Fitting an antibody to an anti-sigma factor antagonist

This site poses two chemical problems at once. Leucines from a strand and a helix offer a greasy surface, while the nearby tail is rich in proline and mixes positive with negative charges. A binder has to cover the first and find a workable arrangement with the second.

The target is an anti-sigma factor antagonist from Paracoccus: MQLTLLLQPDGLTIRVDEKRLDAAIATAFKDRVRGLIARGGPHVTLDLGGVEFMDSSGLGAVIAIYKAMPPGRQLTLTGLTPNVERVFQLTRMHTVLTIRKTGDAPEPPGDPDPGQKRPEE

The starting binder is an antibody Fv: VH: QVQLVQSGAEVKKPGSSVKVSCKASGGTFFDEDLSWVRQAPGQGLEWMGGIDWKKLKVNYAQKFQGRVTITADESTSTAYMELSSLRSEDTAVYYCAREDDESEGLAFWGQGTLVTVSS VL: DIQMTQSPSSLSASVGDRVTITCRASQSVSKYLNWYQQKPGKAPKLLIYAISKLQSGVPSRFSGSGSGTDFTLTISSLQPEDFATYYCQQNQRYPDTFGQGTKVEIK

Here is the predicted structure of the unmutated complex.
Amino acid sequence: MQLTLLLQPDGLTIRVDEKRLDAAIATAFKDRVRGLIARGGPHVTLDLGGVEFMDSSGLGAVIAIYKAMPPGRQLTLTGLTPNVERVFQLTRMHTVLTIRKTGDAPEPPGDPDPGQKRPEE
Amino acid sequence: QVQLVQSGAEVKKPGSSVKVSCKASGGTFFDEDLSWVRQAPGQGLEWMGGIDWKKLKVNYAQKFQGRVTITADESTSTAYMELSSLRSEDTAVYYCAREDDESEGLAFWGQGTLVTVSS
Amino acid sequence: DIQMTQSPSSLSASVGDRVTITCRASQSVSKYLNWYQQKPGKAPKLLIYAISKLQSGVPSRFSGSGSGTDFTLTISSLQPEDFATYYCQQNQRYPDTFGQGTKVEIK
Repeated sequence: MQLTLLLQPDGLTIRVDEKRLDAAIATAFKDRVRGLIARGGPHVTLDLGGVEFMDSSGLGAVIAIYKAMPPGRQLTLTGLTPNVERVFQLTRMHTVLTIRKTGDAPEPPGDPDPGQKRPEE
Repeated sequence: QVQLVQSGAEVKKPGSSVKVSCKASGGTFFDEDLSWVRQAPGQGLEWMGGIDWKKLKVNYAQKFQGRVTITADESTSTAYMELSSLRSEDTAVYYCAREDDESEGLAFWGQGTLVTVSS
Repeated sequence: DIQMTQSPSSLSASVGDRVTITCRASQSVSKYLNWYQQKPGKAPKLLIYAISKLQSGVPSRFSGSGSGTDFTLTISSLQPEDFATYYCQQNQRYPDTFGQGTKVEIK
């Protein structure tokens, strides 16, 4: 399954490059995104703008990713297509998940030492 | 071992954008930090930005903040650097470079991509 | 940003000479000081990392030393293939910064 990573100073954007987010790819998608989230980072956005269809397995994968977010970090969804947006509305997941319209930008969380790369010796 | 192959040379007009690709082969691409470094003709090396894979964070040199966007596609082992609002001063060779798991220096370098900005 | 200052900017030397290039950081870079060699038309090549550790495949005539803010690259006996430009780099803090380079030319 195909993902595009966009790394920016304010966070990680993960674009899903699959037309269908269904049972065929849901486990691989879930595991790969959870592995990326486990590395850390202040903010994660899932860009579902290319996803035209999502079933219950795909939705379950998104929920599992949401539950895996570290404390104090949020999962934002963006670019939802009409069919995918309807799935979130019909299941009422839009009340649990943060969904951002295309073009809206979140405020980045603060970085305690933005210049720190490696520890002192 | 790891090899980094960059996209070909480009000629661009002022005000446009360029997107340079960097494809890794022969190893794990996203386990170690990746940097973009440029070199204007006859000049030294200038770090533009890079990916910290441990923290899933992109850092940019202040000089390029707002003009450079670094992206990556793990499924194709390819990173991209896009520089917008090009000016003649952006004429340079653009390198991608990656750290090695043993050293924290930039052990692997792409062949470089010449970007020429002229009217 | 941490400024890296190399000295000299260029030098002329003969095969067999001992060559010393210095690099000074504007603040401590701990052990995160690296050296690169670049020949015309080529990408830089990592020589030394962590002040003094020799990268795999680099001849033992290259050595690095120093601490904190003051660092030295030494070529014990210059060879014909060593005529190049040399750069120091710190990667302790963002942004990574390079020295301005030292061109080693044939006398």

Every structure and outcome here is a prediction, and no binding has been measured. Residues are numbered sequentially along each chain, with no antibody numbering scheme. Each mutant is built on, and compared with, the best design so far, called the reference.

1. What happens on changing heavy-chain phenylalanine 30 to leucine and light-chain lysine 31 to arginine? Phe30 grazes target Arg39, and Lys31 forms a salt bridge with target Glu121. The pair is predicted to be neutral and is not kept. Leu30 brushes the target's Leu5 and Arg39, while Arg31 loses the bridge, which suggests that this charge pair contributes little.

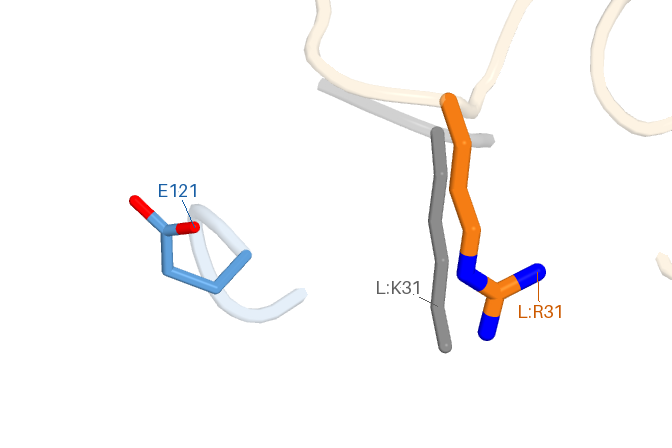
Light-chain lysine 31 to arginine beside target Glu121, with the old side chain gray, the new one orange and the target blue. Throughout, dashed lines are the polar contacts of just the one model drawn; the text counts only contacts that most of the models share.

2. What if light-chain lysine 31 to arginine comes with heavy-chain phenylalanine 30 to histidine and glutamate 99 to leucine? Besides the contacts just described, this puts Glu99's salt bridge to target Arg118 in play. Predicted binding is about the same, and the reference stays. Arg31 now keeps the bridge, His30 has no steady partner, and Leu99 only skims Arg118. The Glu99 bridge seems dispensable.

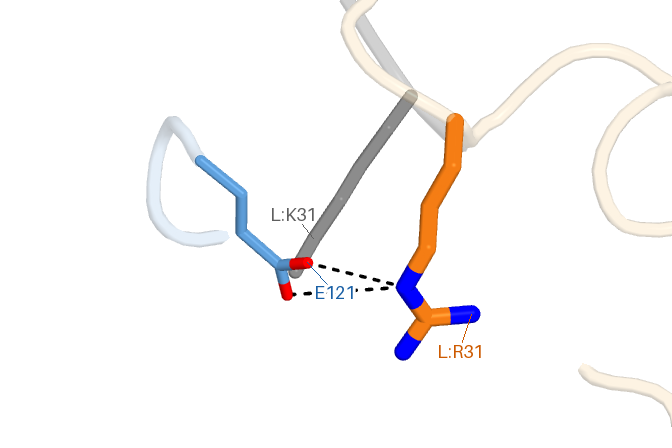
Light-chain lysine 31 to arginine near target Glu121.

3. How does the complex respond to heavy-chain asparagine 59 to aspartate, with light-chain tyrosine 32 to asparagine and asparagine 91 to aspartate? Asn59 grazes target Pro114, Tyr32 lies against target Arg118, and Asn91 hydrogen-bonds to that arginine through its backbone. Predicted binding is weaker, so the mutant is dropped. Asp59 makes no steady contact, but Asn32 still meets Arg118 and Asp91 adds a salt bridge to it. The contacts do not readily explain the decline.

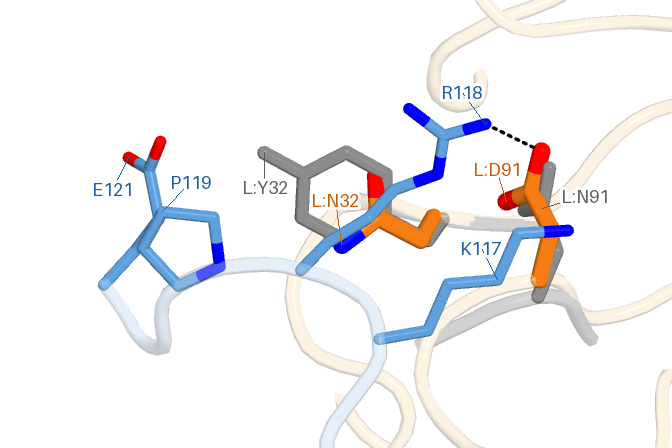
Light-chain asparagine 91 to aspartate and tyrosine 32 to asparagine, with target Lys117, Arg118, Pro119 and Glu121.

4. What comes of heavy-chain leucine 56 to glutamate, plus light-chain tyrosine 32 to aspartate and arginine 93 to threonine? Leu56 nestles against the target's Leu12, Leu36 and Arg39. Tyr32 rests on target Arg118, and Arg93 engages target Asp113, Gly115 and Gln116. Predicted affinity falls sharply, and the mutations are discarded. No reliable binding arrangement emerges. Placing a charge among leucines is a plausible cause, though the other mutations may share the blame.

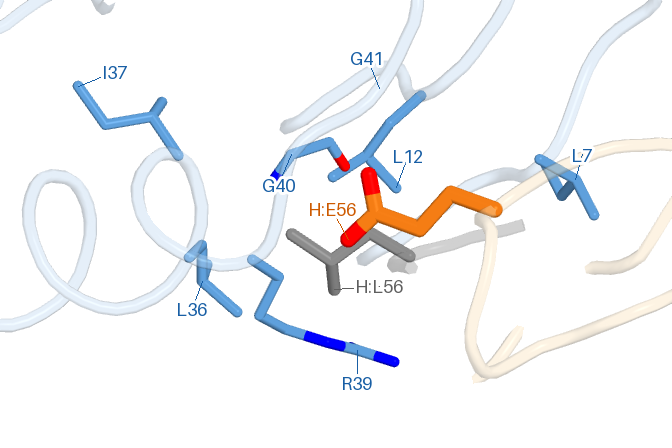
Heavy-chain leucine 56 to glutamate, near target residues including Leu7, Leu12, Leu36 and Arg39.

5. How do heavy-chain lysine 55 to glutamate and glutamate 104 to tyrosine fare alongside light-chain glutamine 92 to tryptophan? Lys55 shares a backbone hydrogen bond with target Gly41, Glu104 pairs with target Arg118, and Gln92 hydrogen-bonds to the backbone of target Lys117 and Arg118. The set is predicted to boost binding and becomes the reference. Glu55 only brushes the target, Tyr104 leans on Arg118, and Trp92 covers Arg118 and target Pro119. Aromatic rings suit the flat faces of arginine and proline, which may outweigh the lost polar contacts.

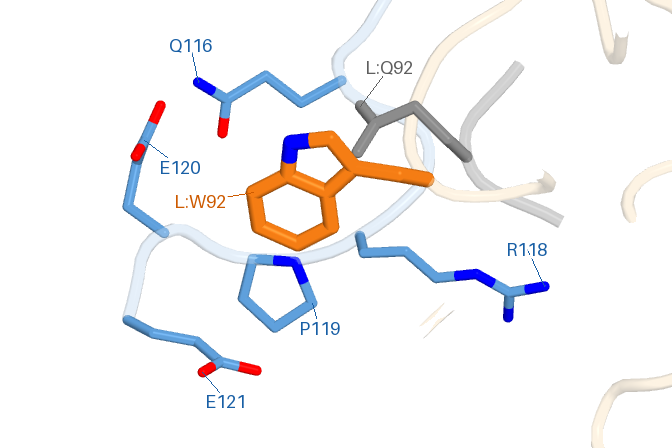
Light-chain glutamine 92 to tryptophan beside target Gln116, Arg118, Pro119 and Glu120.

6. What follows from heavy-chain valine 58 to tyrosine, with light-chain tyrosine 32 to glutamine and tyrosine 94 to aspartate? These residues respectively graze target Leu7, lie on target Arg118 and lie on target Lys117. The combination is predicted to destabilize the complex severely and is set aside. With no trustworthy pose to inspect, crowding of the target's strand by Tyr58 is only one possible explanation.

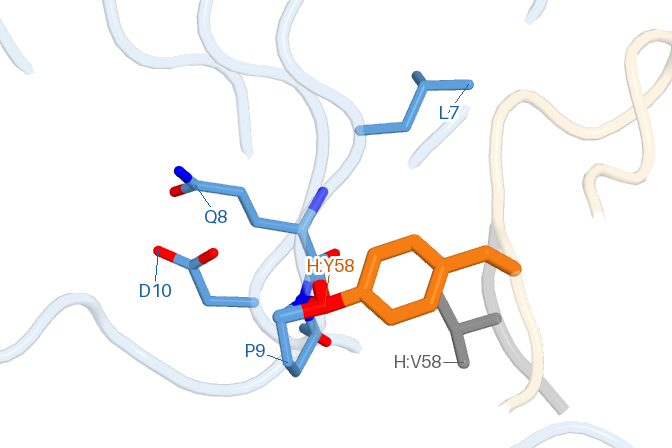
Heavy-chain valine 58 to tyrosine near target Leu7, Gln8, Pro9 and Asp10.

7. What is the effect of heavy-chain lysine 57 to arginine, with light-chain asparagine 91 to serine and arginine 93 to serine? In the reference, Lys57 skims target Asp113 and Gly115, and Asn91 bonds to target Arg118. Arg93 touches target Gln116, bonds to the Arg118 backbone and pairs with target Glu120. Predicted affinity holds steady, as does the reference. Arg57 settles on target Pro112, and Ser93 merely brushes target Lys117. Ser91 keeps its hydrogen bond, presumably because the backbone makes it.

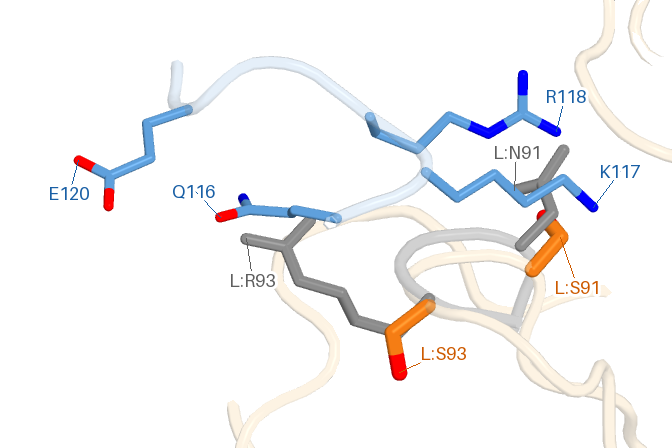
Light-chain arginine 93 to serine and asparagine 91 to serine, with target Gln116, Lys117, Arg118 and Glu120.

8. Where do heavy-chain lysine 54 to glutamate and light-chain tryptophan 92 to glutamine lead? The backbone of Lys54 bonds to target Arg39, and Trp92 covers target Arg118 and Pro119. The pair is predicted to diminish binding and is not retained. Glu54 only grazes Arg39, Gln92 recovers its original hydrogen bonds, and heavy-chain Thr71 and Asp73 lose packing on the target's strand. Those recovered bonds may be worth less than the ring, although neither mutation is tested alone.

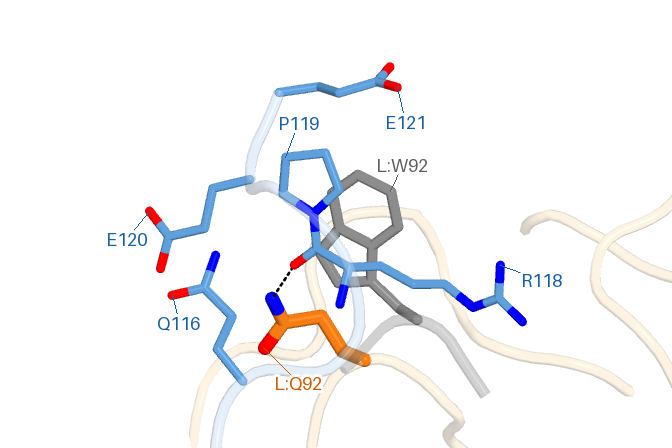
Light-chain tryptophan 92 to glutamine beside target Gln116, Arg118, Pro119 and Glu120.

9. What about heavy-chain tyrosine 104 to serine, with light-chain tyrosine 94 to leucine and aspartate 96 to glycine? Tyr104 rests on target Arg118, while Tyr94 lies against target Lys117 and Asp96 pairs with its charge. The mutant is predicted to be neutral and goes no further. Leu94 meets target Gly115 and Lys117, Ser104 scarcely reaches Arg118, and Gly96 has no lasting contact. Neither the ring at 104 nor this salt bridge looks essential.

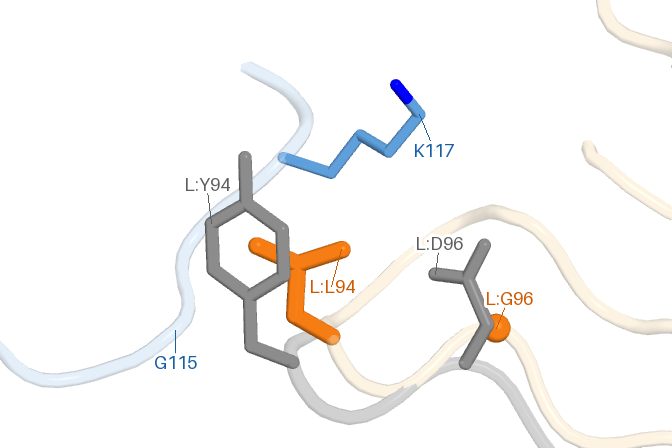
Light-chain tyrosine 94 to leucine and aspartate 96 to glycine, with target Gly115 and Lys117.

10. What happens when one heavy-chain loop takes tryptophan 53 to serine, lysine 54 to glutamate and glutamate 55 to lysine? Trp53 sits on target Leu7, the backbones of Trp53 and Lys54 bond to target Arg39, and Glu55 skims Arg39 and target Gly40. Predicted binding is stronger, and this becomes the reference. All three new side chains touch the target only lightly, around Arg39, but heavy-chain Phe30 now packs against Leu7. Removing the bulky tryptophan may make room for it, though the charge swap could also contribute.

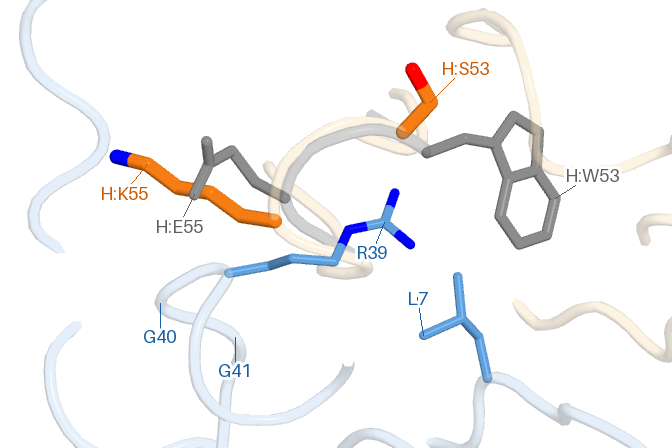
Heavy-chain glutamate 55 to lysine and tryptophan 53 to serine, with target Leu7, Arg39, Gly40 and Gly41.

11. How does the design take heavy-chain aspartate 33 to glutamate and glutamate 99 to proline, with light-chain tyrosine 32 to asparagine? Asp33 grazes target Lys117 and Arg118, Glu99 pairs with Arg118, and Tyr32 rests on it while bonding to target Glu121. The mutations are predicted to be strongly deleterious and are abandoned. Glu33 and Pro99 have no steady contacts, Asn32 only brushes the tail, and light-chain Trp92 and Tyr94 lose backbone bonds to it. Since leucine is tolerated at 99, loop distortion by proline seems a likelier cause than the missing bridge alone.

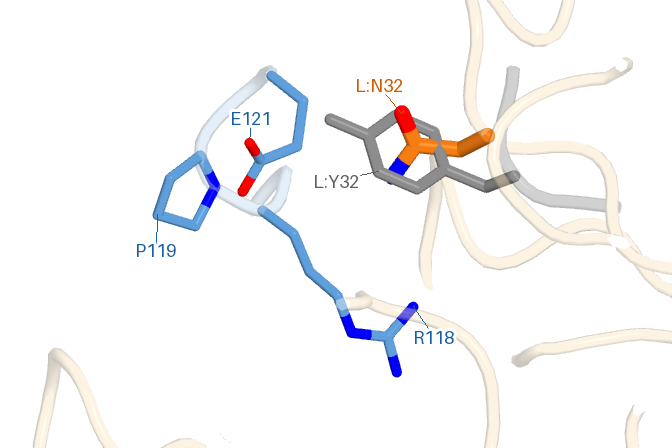
Light-chain tyrosine 32 to asparagine near target Arg118, Pro119 and Glu121.

12. What results from heavy-chain leucine 56 to tryptophan and glutamate 99 to tyrosine? Leu56 lies against target Leu12 and Arg39, and Glu99 pairs with target Arg118. Predicted binding is far weaker, leaving the reference in place. Yet Trp56 reaches the target's Leu5, Leu7, Leu12 and Leu36, and Tyr99 hydrogen-bonds to target Lys117. These contacts do not account for the drop, though either large ring might disturb the fit.

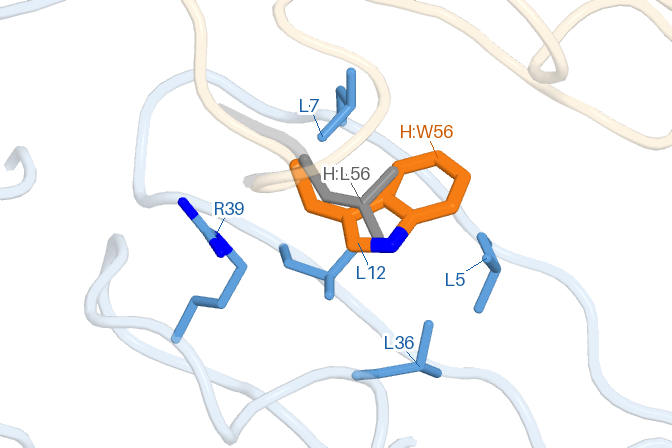
Heavy-chain leucine 56 to tryptophan among target Leu5, Leu7, Leu12, Leu36 and Arg39.

13. What do heavy-chain lysine 55 to tryptophan and light-chain asparagine 91 to serine and tryptophan 92 to asparagine do together? Lys55 skims the target from Arg39 to Pro42, Asn91 bonds to target Arg118, and Trp92 spreads along the tail between target Gln116 and Glu120. Predicted affinity falls, and the mutant is left behind. Trp55 lies on Arg39 and Ser91 adds a hydrogen bond to Arg118, but Asn92 hardly touches the tail. Losing the broad surface of Trp92 is again a likely cost.

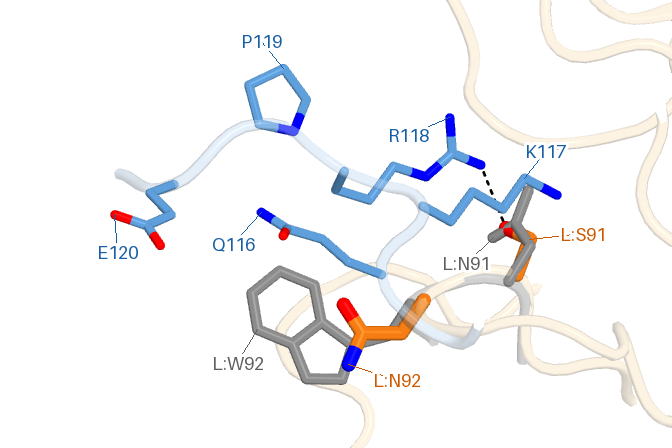
Light-chain tryptophan 92 to asparagine and asparagine 91 to serine, along target Gln116 to Glu120.

14. What is the result of heavy-chain tyrosine 104 to glutamate and light-chain tyrosine 32 to methionine? Both tyrosines rest on target Arg118, and Tyr32 also bonds to target Glu121. The pair is predicted to stabilize the complex and becomes the reference. Neither new residue touches the target steadily, and light-chain Trp92 loosens its hold on the tail, while heavy-chain Lys57 gains a bond to the backbone of target Asp113. The contacts leave the gain largely unexplained.

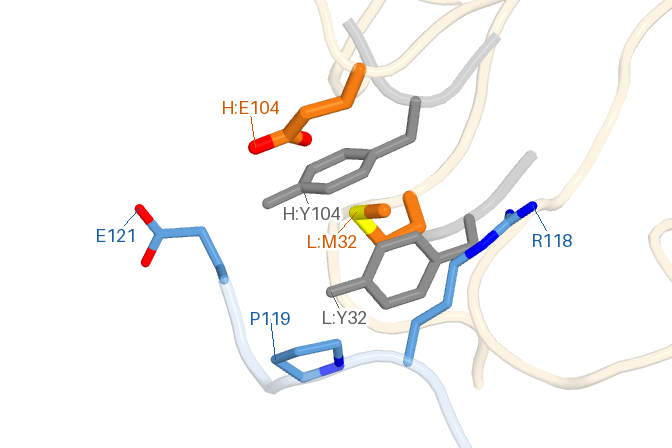
Light-chain tyrosine 32 to methionine and heavy-chain tyrosine 104 to glutamate, with target Arg118, Pro119 and Glu121.

That mutant is the best overall, with a confidently modelled interface and far stronger predicted binding than the start: VH: QVQLVQSGAEVKKPGSSVKVSCKASGGTFFDEDLSWVRQAPGQGLEWMGGIDSEKLKVNYAQKFQGRVTITADESTSTAYMELSSLRSEDTAVYYCAREDDESEGLAFWGQGTLVTVSS VL: DIQMTQSPSSLSASVGDRVTITCRASQSVSKMLNWYQQKPGKAPKLLIYAISKLQSGVPSRFSGSGSGTDFTLTISSLQPEDFATYYCQQNWRYPDTFGQGTKVEIK

Positions 55 and 104 of the heavy chain have reverted, so it differs from the start at heavy-chain Ser53 and Glu54 and light-chain Met32 and Trp92.

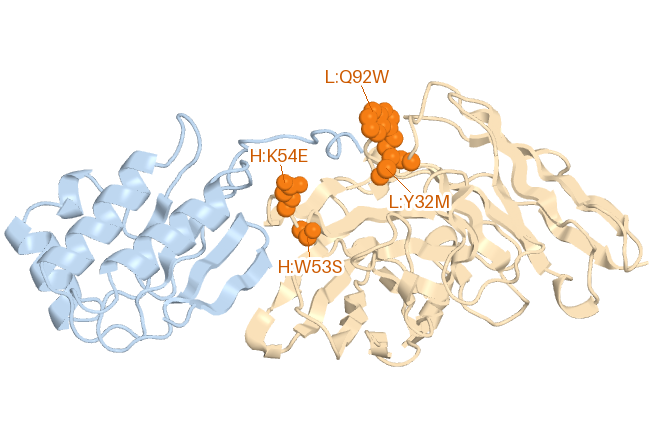
The final complex, with the target pale blue, the binder pale orange and side chains that differ from the start as orange spheres.

So what does this target want? The predictions favor nonpolar cover for its Leu5, Leu7 and Leu12, supplied by heavy-chain Phe30, Ile51 and Leu56. Beside these, heavy-chain framework residues from Thr69 to Glu74 run along the target's strand, with backbone hydrogen bonds from Ala72 and Glu74. A small residue at heavy-chain 53 and glutamate at 54 are favored as part of a set.

On the tail, the best design pairs heavy-chain Lys55 and Lys57 with target Asp113 and Asp111, and heavy-chain Asp33 with target Arg118. Light-chain 91 offers a backbone bond to Arg118, and a large aromatic is favored at light-chain 92, where both mutants that remove tryptophan have weaker predicted binding. Several other salt bridges to the tail appear expendable.

The predictions argue against charge or extra bulk at heavy-chain 56, tyrosine at 58, and proline or tyrosine at 99. Each comes with other mutations, so these are cautions and no single one is an established cause.